# Reading an antibody interface with RelE, swap by swap

The target is the archaeal addiction module toxin RelE: MSWSVELTERAFRDLGSLDPVVGRRVVAKLEEAAGNPSRFFARLVGSDEFRMRVGDYRVLAILAHEMKVIVVARIEHRSRVYARR

The starting antibody Fv, with its heavy (HC) and light (LC) chains each numbered sequentially, is: VH: QVHLVQSGSELKKPGASVKVSCKASGYTFTDKSIKWVRQAPGQGLEWMGWINTDTGEPAYAQGFTGRFVFSLDTSVDTAFLEISSLKTEDTGIYYCATGPSSGLSPEDQPVSYLYVWGRGTLVTVSS VL: QSVLTQPPSASGTPGQSVNISCSGSSSNIGSFPVYWYQQLPGTAPKLLIYRNNQRPSGVPDRFSGSKSDTSASLAISGLRSEDEADYYCATLDLRLNALLFGGGTKLTVL

Backbone model:
Amino acid sequence: MSWSVELTERAFRDLGSLDPVVGRRVVAKLEEAAGNPSRFFARLVGSDEFRMRVGDYRVLAILAHEMKVIVVARIEHRSRVYARR
Amino acid sequence: QVHLVQSGSELKKPGASVKVSCKASGYTFTDKSIKWVRQAPGQGLEWMGWINTDTGEPAYAQGFTGRFVFSLDTSVDTAFLEISSLKTEDTGIYYCATGPSSGLSPEDQPVSYLYVWGRGTLVTVSS
Amino acid sequence: QSVLTQPPSASGTPGQSVNISCSGSSSNIGSFPVYWYQQLPGTAPKLLIYRNNQRPSGVPDRFSGSKSDTSASLAISGLRSEDEADYYCATLDLRLNALLFGGGTKLTVL
């Protein structure tokens, strides 16, 4: 069963600030991941958040298994992700 | 129970200003953003944007970045929409809405949910 | 002029089923979940369907949502006179960076 993708207020602002080409790639990757999130998202150490790579960006999300929803928390350039553990 | 209580109808002339209030109850006000939606007479719904009730930071949809101002008074759990330099095309019903309770900060909550709605405030702008 | 296109009206008789369509594009319905709102005459909108096909508590199961490609549909089975209302689809749009509502469909129950 395919999962739903929800954007938080922060993620919506992040998505809107990306180059349009990058934004479309992120959304396409999220739609693909919605079919099998565990193949695309990996849990961050010491966190409830999961990450998925899209080019030079990382998508950070909560995977709500009971509701089958990917809640996108933010979209960041890869160089900043590990500093926020 | 979560409730949003909006101020009463307003009759204004072009060029005036109006300030619509949206008082929240039944939850911690700073936990959920307030979203604003406009409905012109006989027309559909139009999303105007939101204000983060924790930080006070507004976000406006395109077309609402000029004469429209979102604000808060957190001491009375109230959000406001102010429209300056009113035009006749501003006539309509203005709704506030908020999302479901989640225990997260507003910016970590889904942007798309308009779960609880106020009754709306009719603003009539007529010469 | 709505980016999300709905028929302006629909009708049915009590006990019938009706579908209300919402047509969009890859930048909106094709990318993001669809929500449906019911607006009874003289009242505020009410969330009817979220995440394409989910019902909030208190919404009867005769209301159902679906999505395929760039279109969404609200199905109402067992029509009742109290279902007479305006119905709006909504979703995010990547290109416009906005939450969009459809133009609305006025459902008449004859």
């Amino acid at each position: 069963m395919s999962w739903s993708v929800e954007l938080t207020e922060r993620a919506f602002r992040d998505l809107g600030s990306l180059d349009p080409v990058v934004g479309r790639r992120v959304v396409a990757k999220l739609e693909e991941a919605a079919g099998n999130p565990s193949r695309f998202f990996a849990r961050l150490v010491g966190s409830d958040e999961f990450r998925m790579r899209v080019g030079d960006y990382r998508v950070l999300a909560i995977l709500a298994h009971e509701m089958k929803v990917i809640v996108v928390a933010r979209i960041e350039h890869r160089s900043r992700v590990y500093a926020r553990r | 129970q979560v409730h949003l209580v909006q101020s009463g109808s307003e009759l204004k002339k072009p060029g005036a200003s109006v300030k619509v209030s949206c008082k929240a109850s039944g939850y911690t006000f700073t936990d959920k953003s307030i979203k604003w939606v406009r409905q012109a007479p006989g027309q559909g719904l139009e999303w105007m944007g939101w204000i983060n009730t924790d930080t006070g930071e507004p976000a406006y949809a395109q077309g609402f970045t000029g004469r429209f101002v979102f604000s808060l008074d957190t001491s009375v759990d109230t959000a406001f929409l102010e429209i300056s330099s009113l035009k006749t095309e501003d006539t309509g019903i203005y709704y506030c809405a908020t999302g479901p309770s989640s225990g997260l900060s507003p910016e970590d909550q889904p942007v798309s949910y308009l779960y609880v709605w106020g009754r709306g405030t009719l603003v009539t702008v007529s010469s | 002029q709505s980016v999300l296109t709905q028929p302006p009206s629909a009708s049915g008789t009590p006990g019938q089923s009706v579908n209300i369509s919402c047509s969009g594009s890859s930048s909106n319905i094709g990318s993001f979940p669809v929500y449906w709102y019911q607006q009874l005459p003289g009242t505020a909108p009410k969330l009817l369907i979220y995440r394409n096909n989910q019902r909030p508590s208190g919404v009867p199961d005769r209301f159902s949502g679906s999505k395929s490609d760039t279109s969404a549909s609200l199905a109402i089975s067992g029509l009742r006179s109290e279902d007479e209302a305006d119905y709006y689809c909504a979703t995010l749009d990547l290109r416009l960076n906005a939450l969009l509502f459809g133009g609305g469909t006025k459902l008449t129950v004859l």

All structures and binding effects here are computed, not measured, and may be mistaken.

## The heavy chain's third loop around target E9 and R10

The first candidate carries HC E107D, in CDR-H3, and is predicted to roughly match the incumbent, the best design so far. The shorter aspartate loses the salt bridge to target R10 and sits near the like charge of target E9. Its backbone still hydrogen-bonds to both, which may matter more than the bridge.

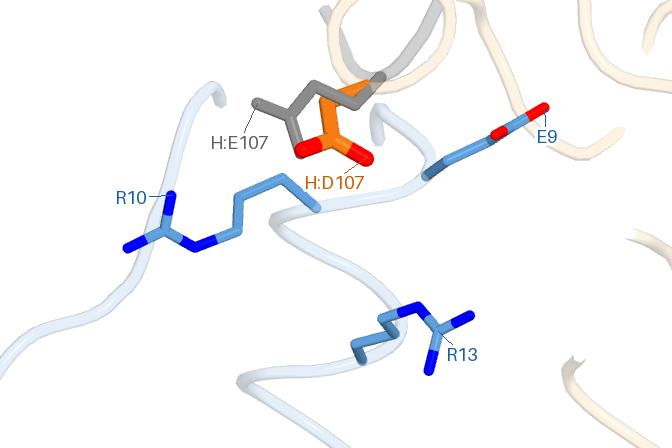
HC E107D is shown with the old side chain gray, the new one orange, and target E9, R10 and R13 blue. Here and below, any dashes link polar atoms that lie close in one sampled model; the text follows the consensus of the predictions, so the two can differ.

Were the binder to take on HC E107D with LC S31A, predicted binding would be about unchanged. The aspartate now pairs with target R13, while LC position 31, in CDR-L1, only grazes the target as either serine or alanine. Neither swap is kept.

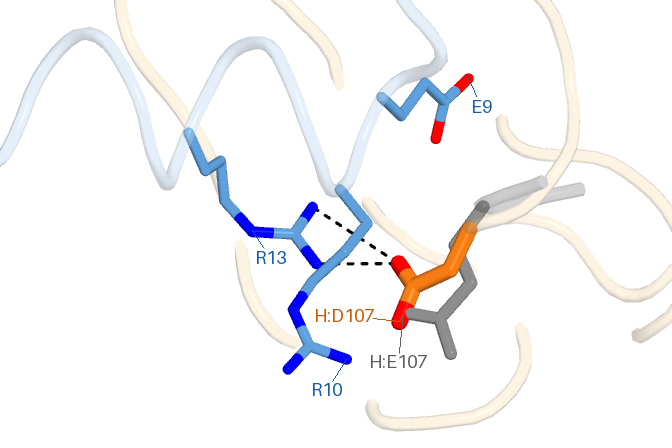
HC E107D appears beside target E9, R10 and R13.

Carrying HC S112T, the modelled complex appears less stable than the incumbent. Neither side chain at this CDR-H3 position holds a lasting contact. Elsewhere, LC F32 gains target V5 and LC L94 loses target R24, a trade that does not clearly explain the decline.

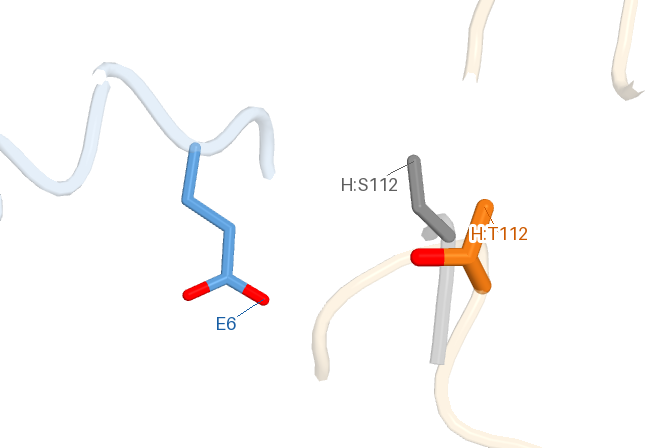
HC S112T is drawn with target E6.

Combining HC E107D and HC S112T gives a candidate predicted to underperform the incumbent. The aspartate again reaches target R13, and the threonine merely brushes target E6. Since HC E107D alone is neutral, the threonine is the likely cost, perhaps because its branched side chain constrains the loop.

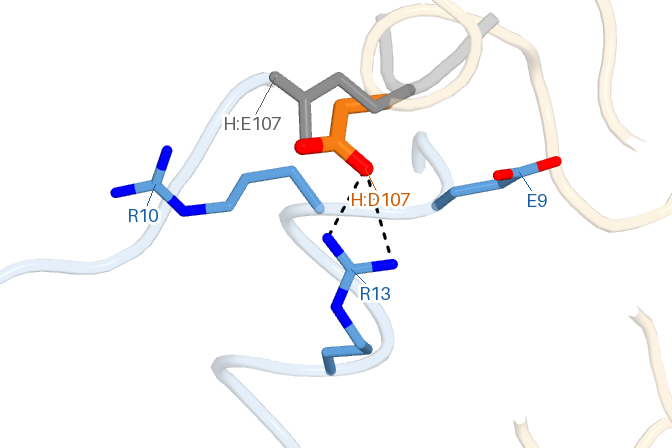
HC E107D is seen among target E9, R10 and R13.

Were the binder to adopt HC E107Y and LC N97V, the expected result would be a large loss of binding. The pose shifts, and the tyrosine rests on target F12, without the backbone bonds to target E9 and R10 or the salt bridge. LC position 97, in CDR-L3, moves from target F12 to A64, and HC W50 loses its hydrogen bond to target E9. Either swap could be responsible.

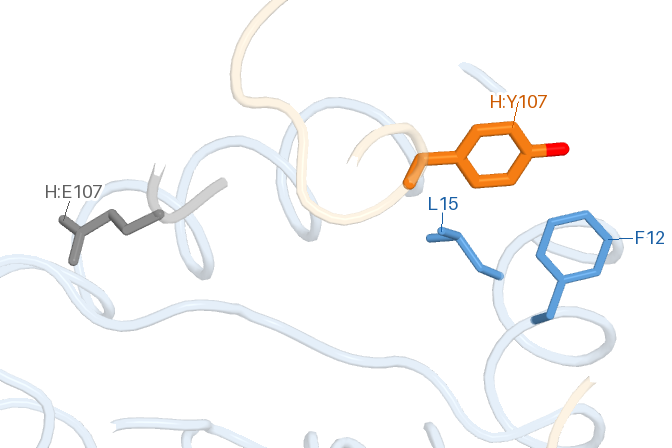
HC E107Y is shown with target F12 and L15, the old binder overlaid on the new pose.

With HC E107L and LC S31N, the computed complex appears far less stable than the incumbent. The pose shifts again: leucine finds no lasting partner, and asparagine only skims target V5 and E31. Neither swap is isolated, but both candidates lacking an acid at HC 107 lose its backbone bonds, suggesting that negative charge helps seat the loop beside the target's arginines.

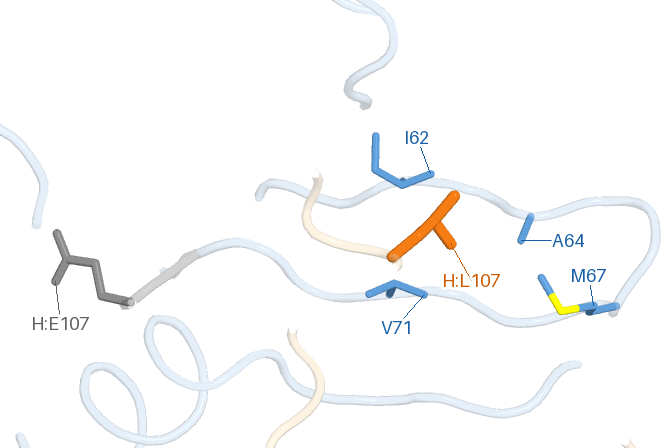
HC E107L appears with target I62, A64, M67 and V71, the old binder overlaid on the new pose.

This candidate carries HC P110L and LC Y35R and is predicted to bind less well than the incumbent. The CDR-H3 proline lies lightly against target E6, L7 and T8, whereas leucine packs against target V5, V27, L30 and E31. In CDR-L1, arginine turns a hydrogen bond to target E6 into a salt bridge. These contacts look attractive, but they belong to a different pose, so they cannot simply be added to the old interface.

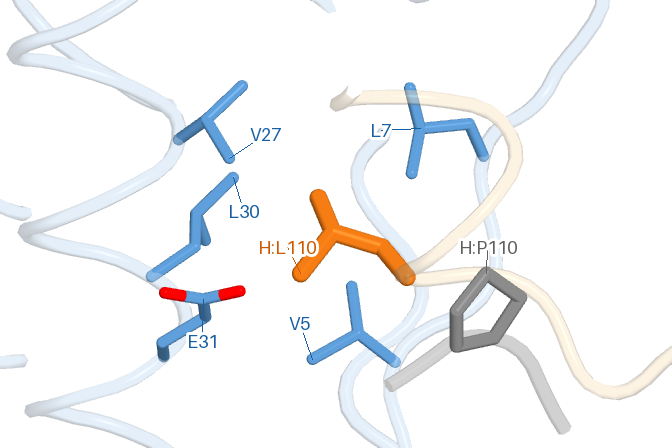
HC P110L is drawn with target V5, L7, V27, L30 and E31, the old binder overlaid on the new pose.

Taking on HC V111Y would bring a large loss of predicted binding. Tyrosine keeps valine's backbone bond to target L7 and its packing against target E9 and F12. The neighbours suffer instead: HC W50 loses its hydrogen bond to target E9, and HC E107 its salt bridge to target R10. The ring probably crowds a site suited to a small side chain.

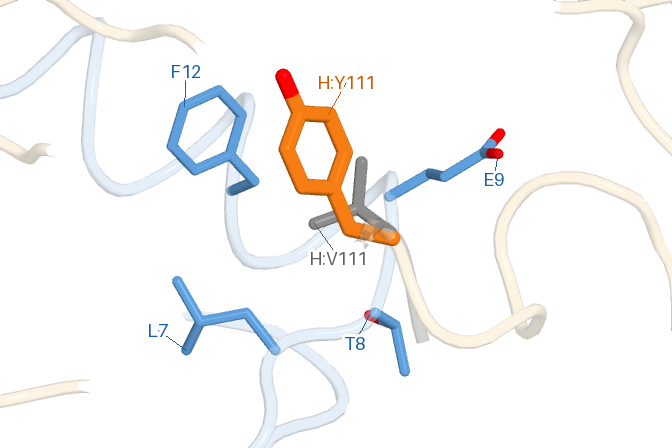
HC V111Y sits among target L7, T8, E9 and F12.

## The target strand from S4 to L7 and the loops around it

Carrying LC S31R and LC P33I, the modelled complex appears far more stable, and this candidate replaces the starting design as the incumbent. Both CDR-L1 positions now form backbone hydrogen bonds with target V5. Where serine hardly made contact, arginine lies against target V27 and pairs with target E31. Where proline leaned on target V5, isoleucine covers target S4, E6 and V69. Proline has no backbone NH to donate, so replacing it plausibly lets the loop pair with the strand's edge, though this candidate cannot divide the credit.

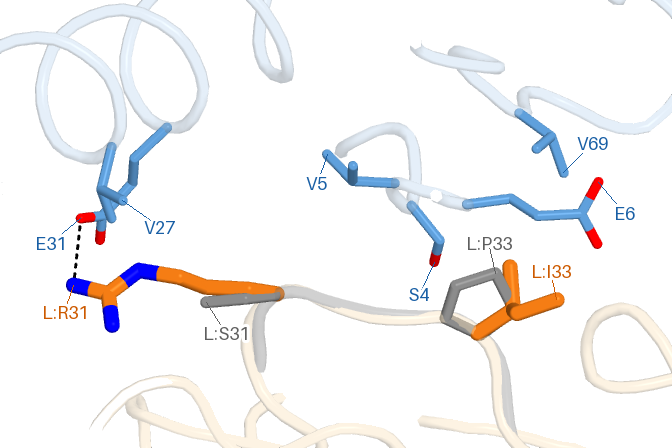
LC P33I and LC S31R are shown with target S4, V5, E6, V27, E31 and V69, the old binder overlaid on the new pose.

Adding HC D108Y gives a candidate expected to underperform the new incumbent. In CDR-H3, aspartate only brushes target T8, while tyrosine hydrogen-bonds to target R10 and packs against it and target A73. These added contacts do not explain the loss.

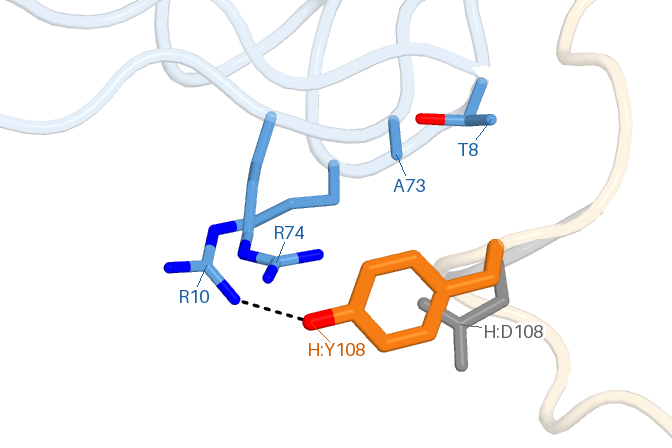
HC D108Y appears with target T8, R10, A73 and R74.

Were the binder to take on LC I33P, predicted binding would fall sharply. The restored proline keeps packing against target E6 but gives up target S4 and V69. Backbone bonds to target V5 vanish from both this position and LC R31. The reversal isolates LC I33 as important, and suggests that the arginine cannot hold the strand pairing with proline nearby.

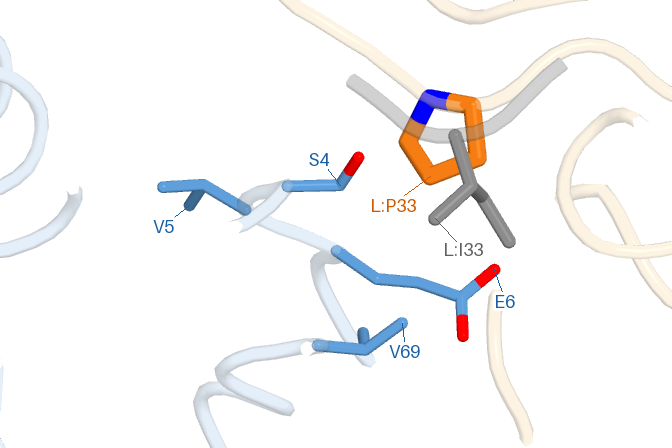
LC I33P is drawn against target S4, V5, E6 and V69.

Bearing HC D108W and LC F32H, the computed complex appears far less stable than the incumbent. Tryptophan reaches target R10, A73 and R74. In CDR-L1, histidine hydrogen-bonds to the backbone of target V5 but loses phenylalanine's hydrophobic contact with target L7. The salt bridge from LC R31 to target E31 also goes. The swaps are not separated, although an aromatic at HC 108 again accompanies a decline.

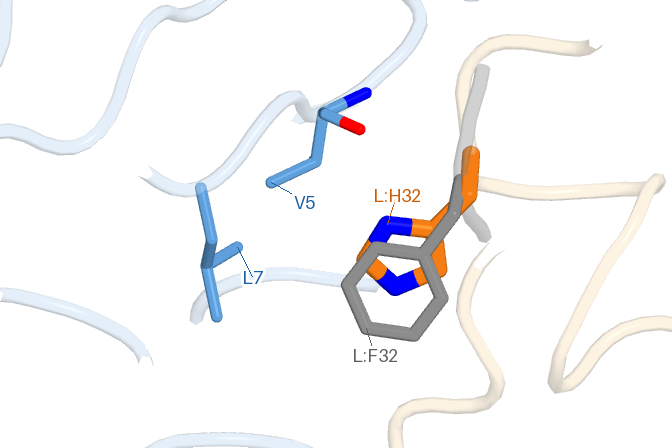
LC F32H is seen beside target V5 and L7.

Here the binder carries LC I33L and LC R51G, and is predicted to bind more weakly than the incumbent. Leucine covers the same residues as isoleucine but lacks the backbone bond to target V5, so avoiding proline does not guarantee that bond. In CDR-L2, glycine gives up arginine's salt bridge to target E6 and most of its packing over target E6, M67 and V69. Either loss could matter.

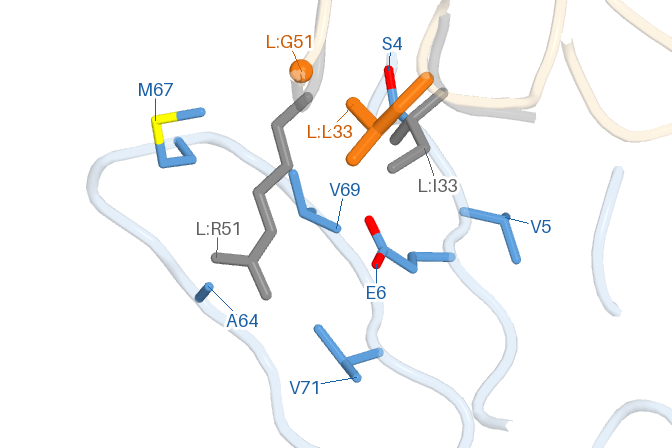
LC I33L and LC R51G appear with target S4, V5, E6, A64, M67, V69 and V71.

## The helical face at target V27 and E31, and the rim near E6

Were the binder to adopt LC R31A, the result would be an improvement in predicted binding, and this candidate becomes the incumbent. Alanine keeps the backbone bond to target V5 and rests against target E31, while giving up target V27 and the salt bridge. In CDR-L3, LC R95 now pairs with target E31, and LC L94 takes over target L7 from LC F32. The backbone thus seems to be what matters at LC 31. Alanine brought no gain earlier, alongside HC E107D, perhaps because LC P33 still prevented strand pairing.

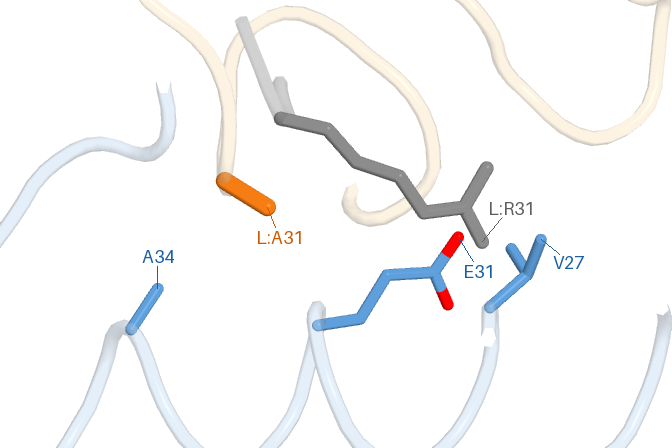
LC R31A is shown near target V27, E31 and A34.

Carrying HC Y113K, the modelled complex appears far less stable than the incumbent. This CDR-H3 tyrosine scarcely meets target E6, and lysine holds no contact. Yet the pose shifts, parting HC W47 from target F12 and HC E57 from target R13. The ring may support the binder's own structure, a role that target contacts would not reveal.

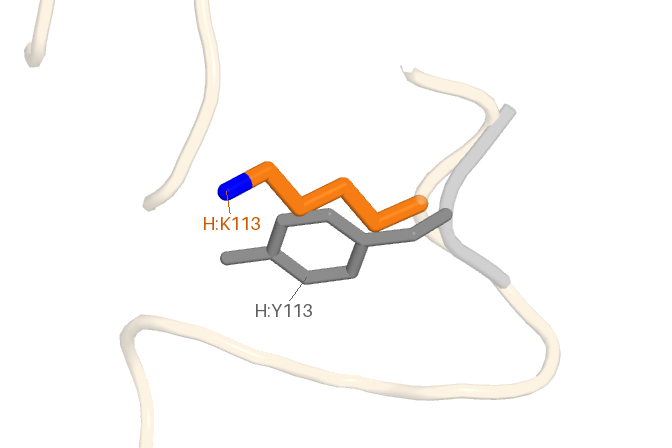
HC Y113K is shown with the old binder overlaid on the new pose and no target residue near enough to draw.

The candidate with LC I33W and LC L94Y is predicted to fall far short of the incumbent. Before the swaps, isoleucine lies along the target strand and leucine nestles among target L7, F12, L15 and V27. Afterwards no reliable pose emerges, so the new contacts are unknown. Excess bulk at either site is a plausible cause.

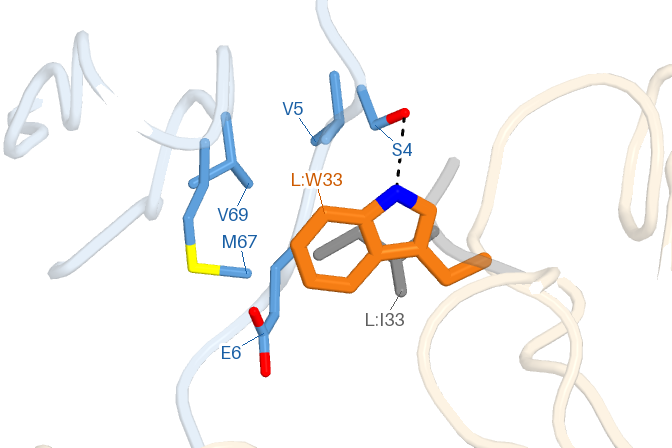
LC I33W is drawn with target S4, V5, E6, M67 and V69.

## The whole interface

The best design carries LC S31A and LC P33I relative to the start, and is predicted to bind far better than it: VH: QVHLVQSGSELKKPGASVKVSCKASGYTFTDKSIKWVRQAPGQGLEWMGWINTDTGEPAYAQGFTGRFVFSLDTSVDTAFLEISSLKTEDTGIYYCATGPSSGLSPEDQPVSYLYVWGRGTLVTVSS VL: QSVLTQPPSASGTPGQSVNISCSGSSSNIGAFIVYWYQQLPGTAPKLLIYRNNQRPSGVPDRFSGSKSDTSASLAISGLRSEDEADYYCATLDLRLNALLFGGGTKLTVL

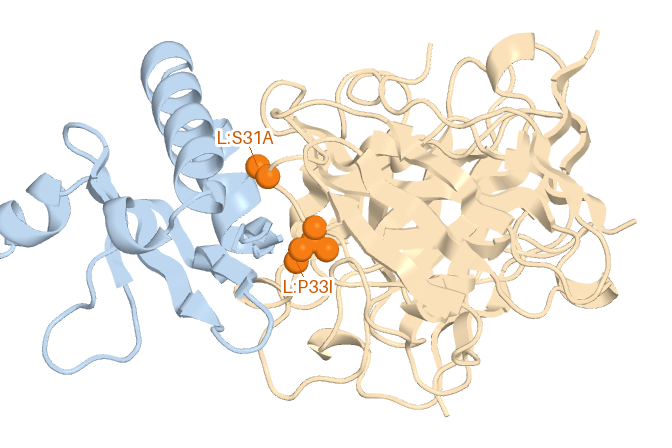
The final complex shows the target in pale blue, the binder in pale orange, and side chains that differ from the start as orange spheres.

The predictions favor a binder that grips this target's backbone, with LC 31 and 33 bonding to target V5, HC V111 to target L7, and HC E107 and HC Q109 around target E9. Among the residues tried, they prefer a small alanine at LC 31, isoleucine at LC 33, compact valine at HC 111, and either acid at HC 107.

Around that grip, the favored model covers target F12 with HC W47, HC W50, LC L92 and LC L94, the leucines also meeting target L7. It matches charges too: HC K35 with target E9, HC E57 with target R13, LC R51 with target E6, and LC R95 with target E31.

The predictions disfavor proline at LC 33 and aromatic bulk at HC 108 or 111. They also favor leaving HC S112 and HC Y113 alone, however little these touch the target. With less certainty, because the swaps came in pairs, they argue against hydrophobic residues at HC 107, replacing HC P110 or LC F32, stripping the side chain from LC R51, and placing large rings at LC 33 and 94.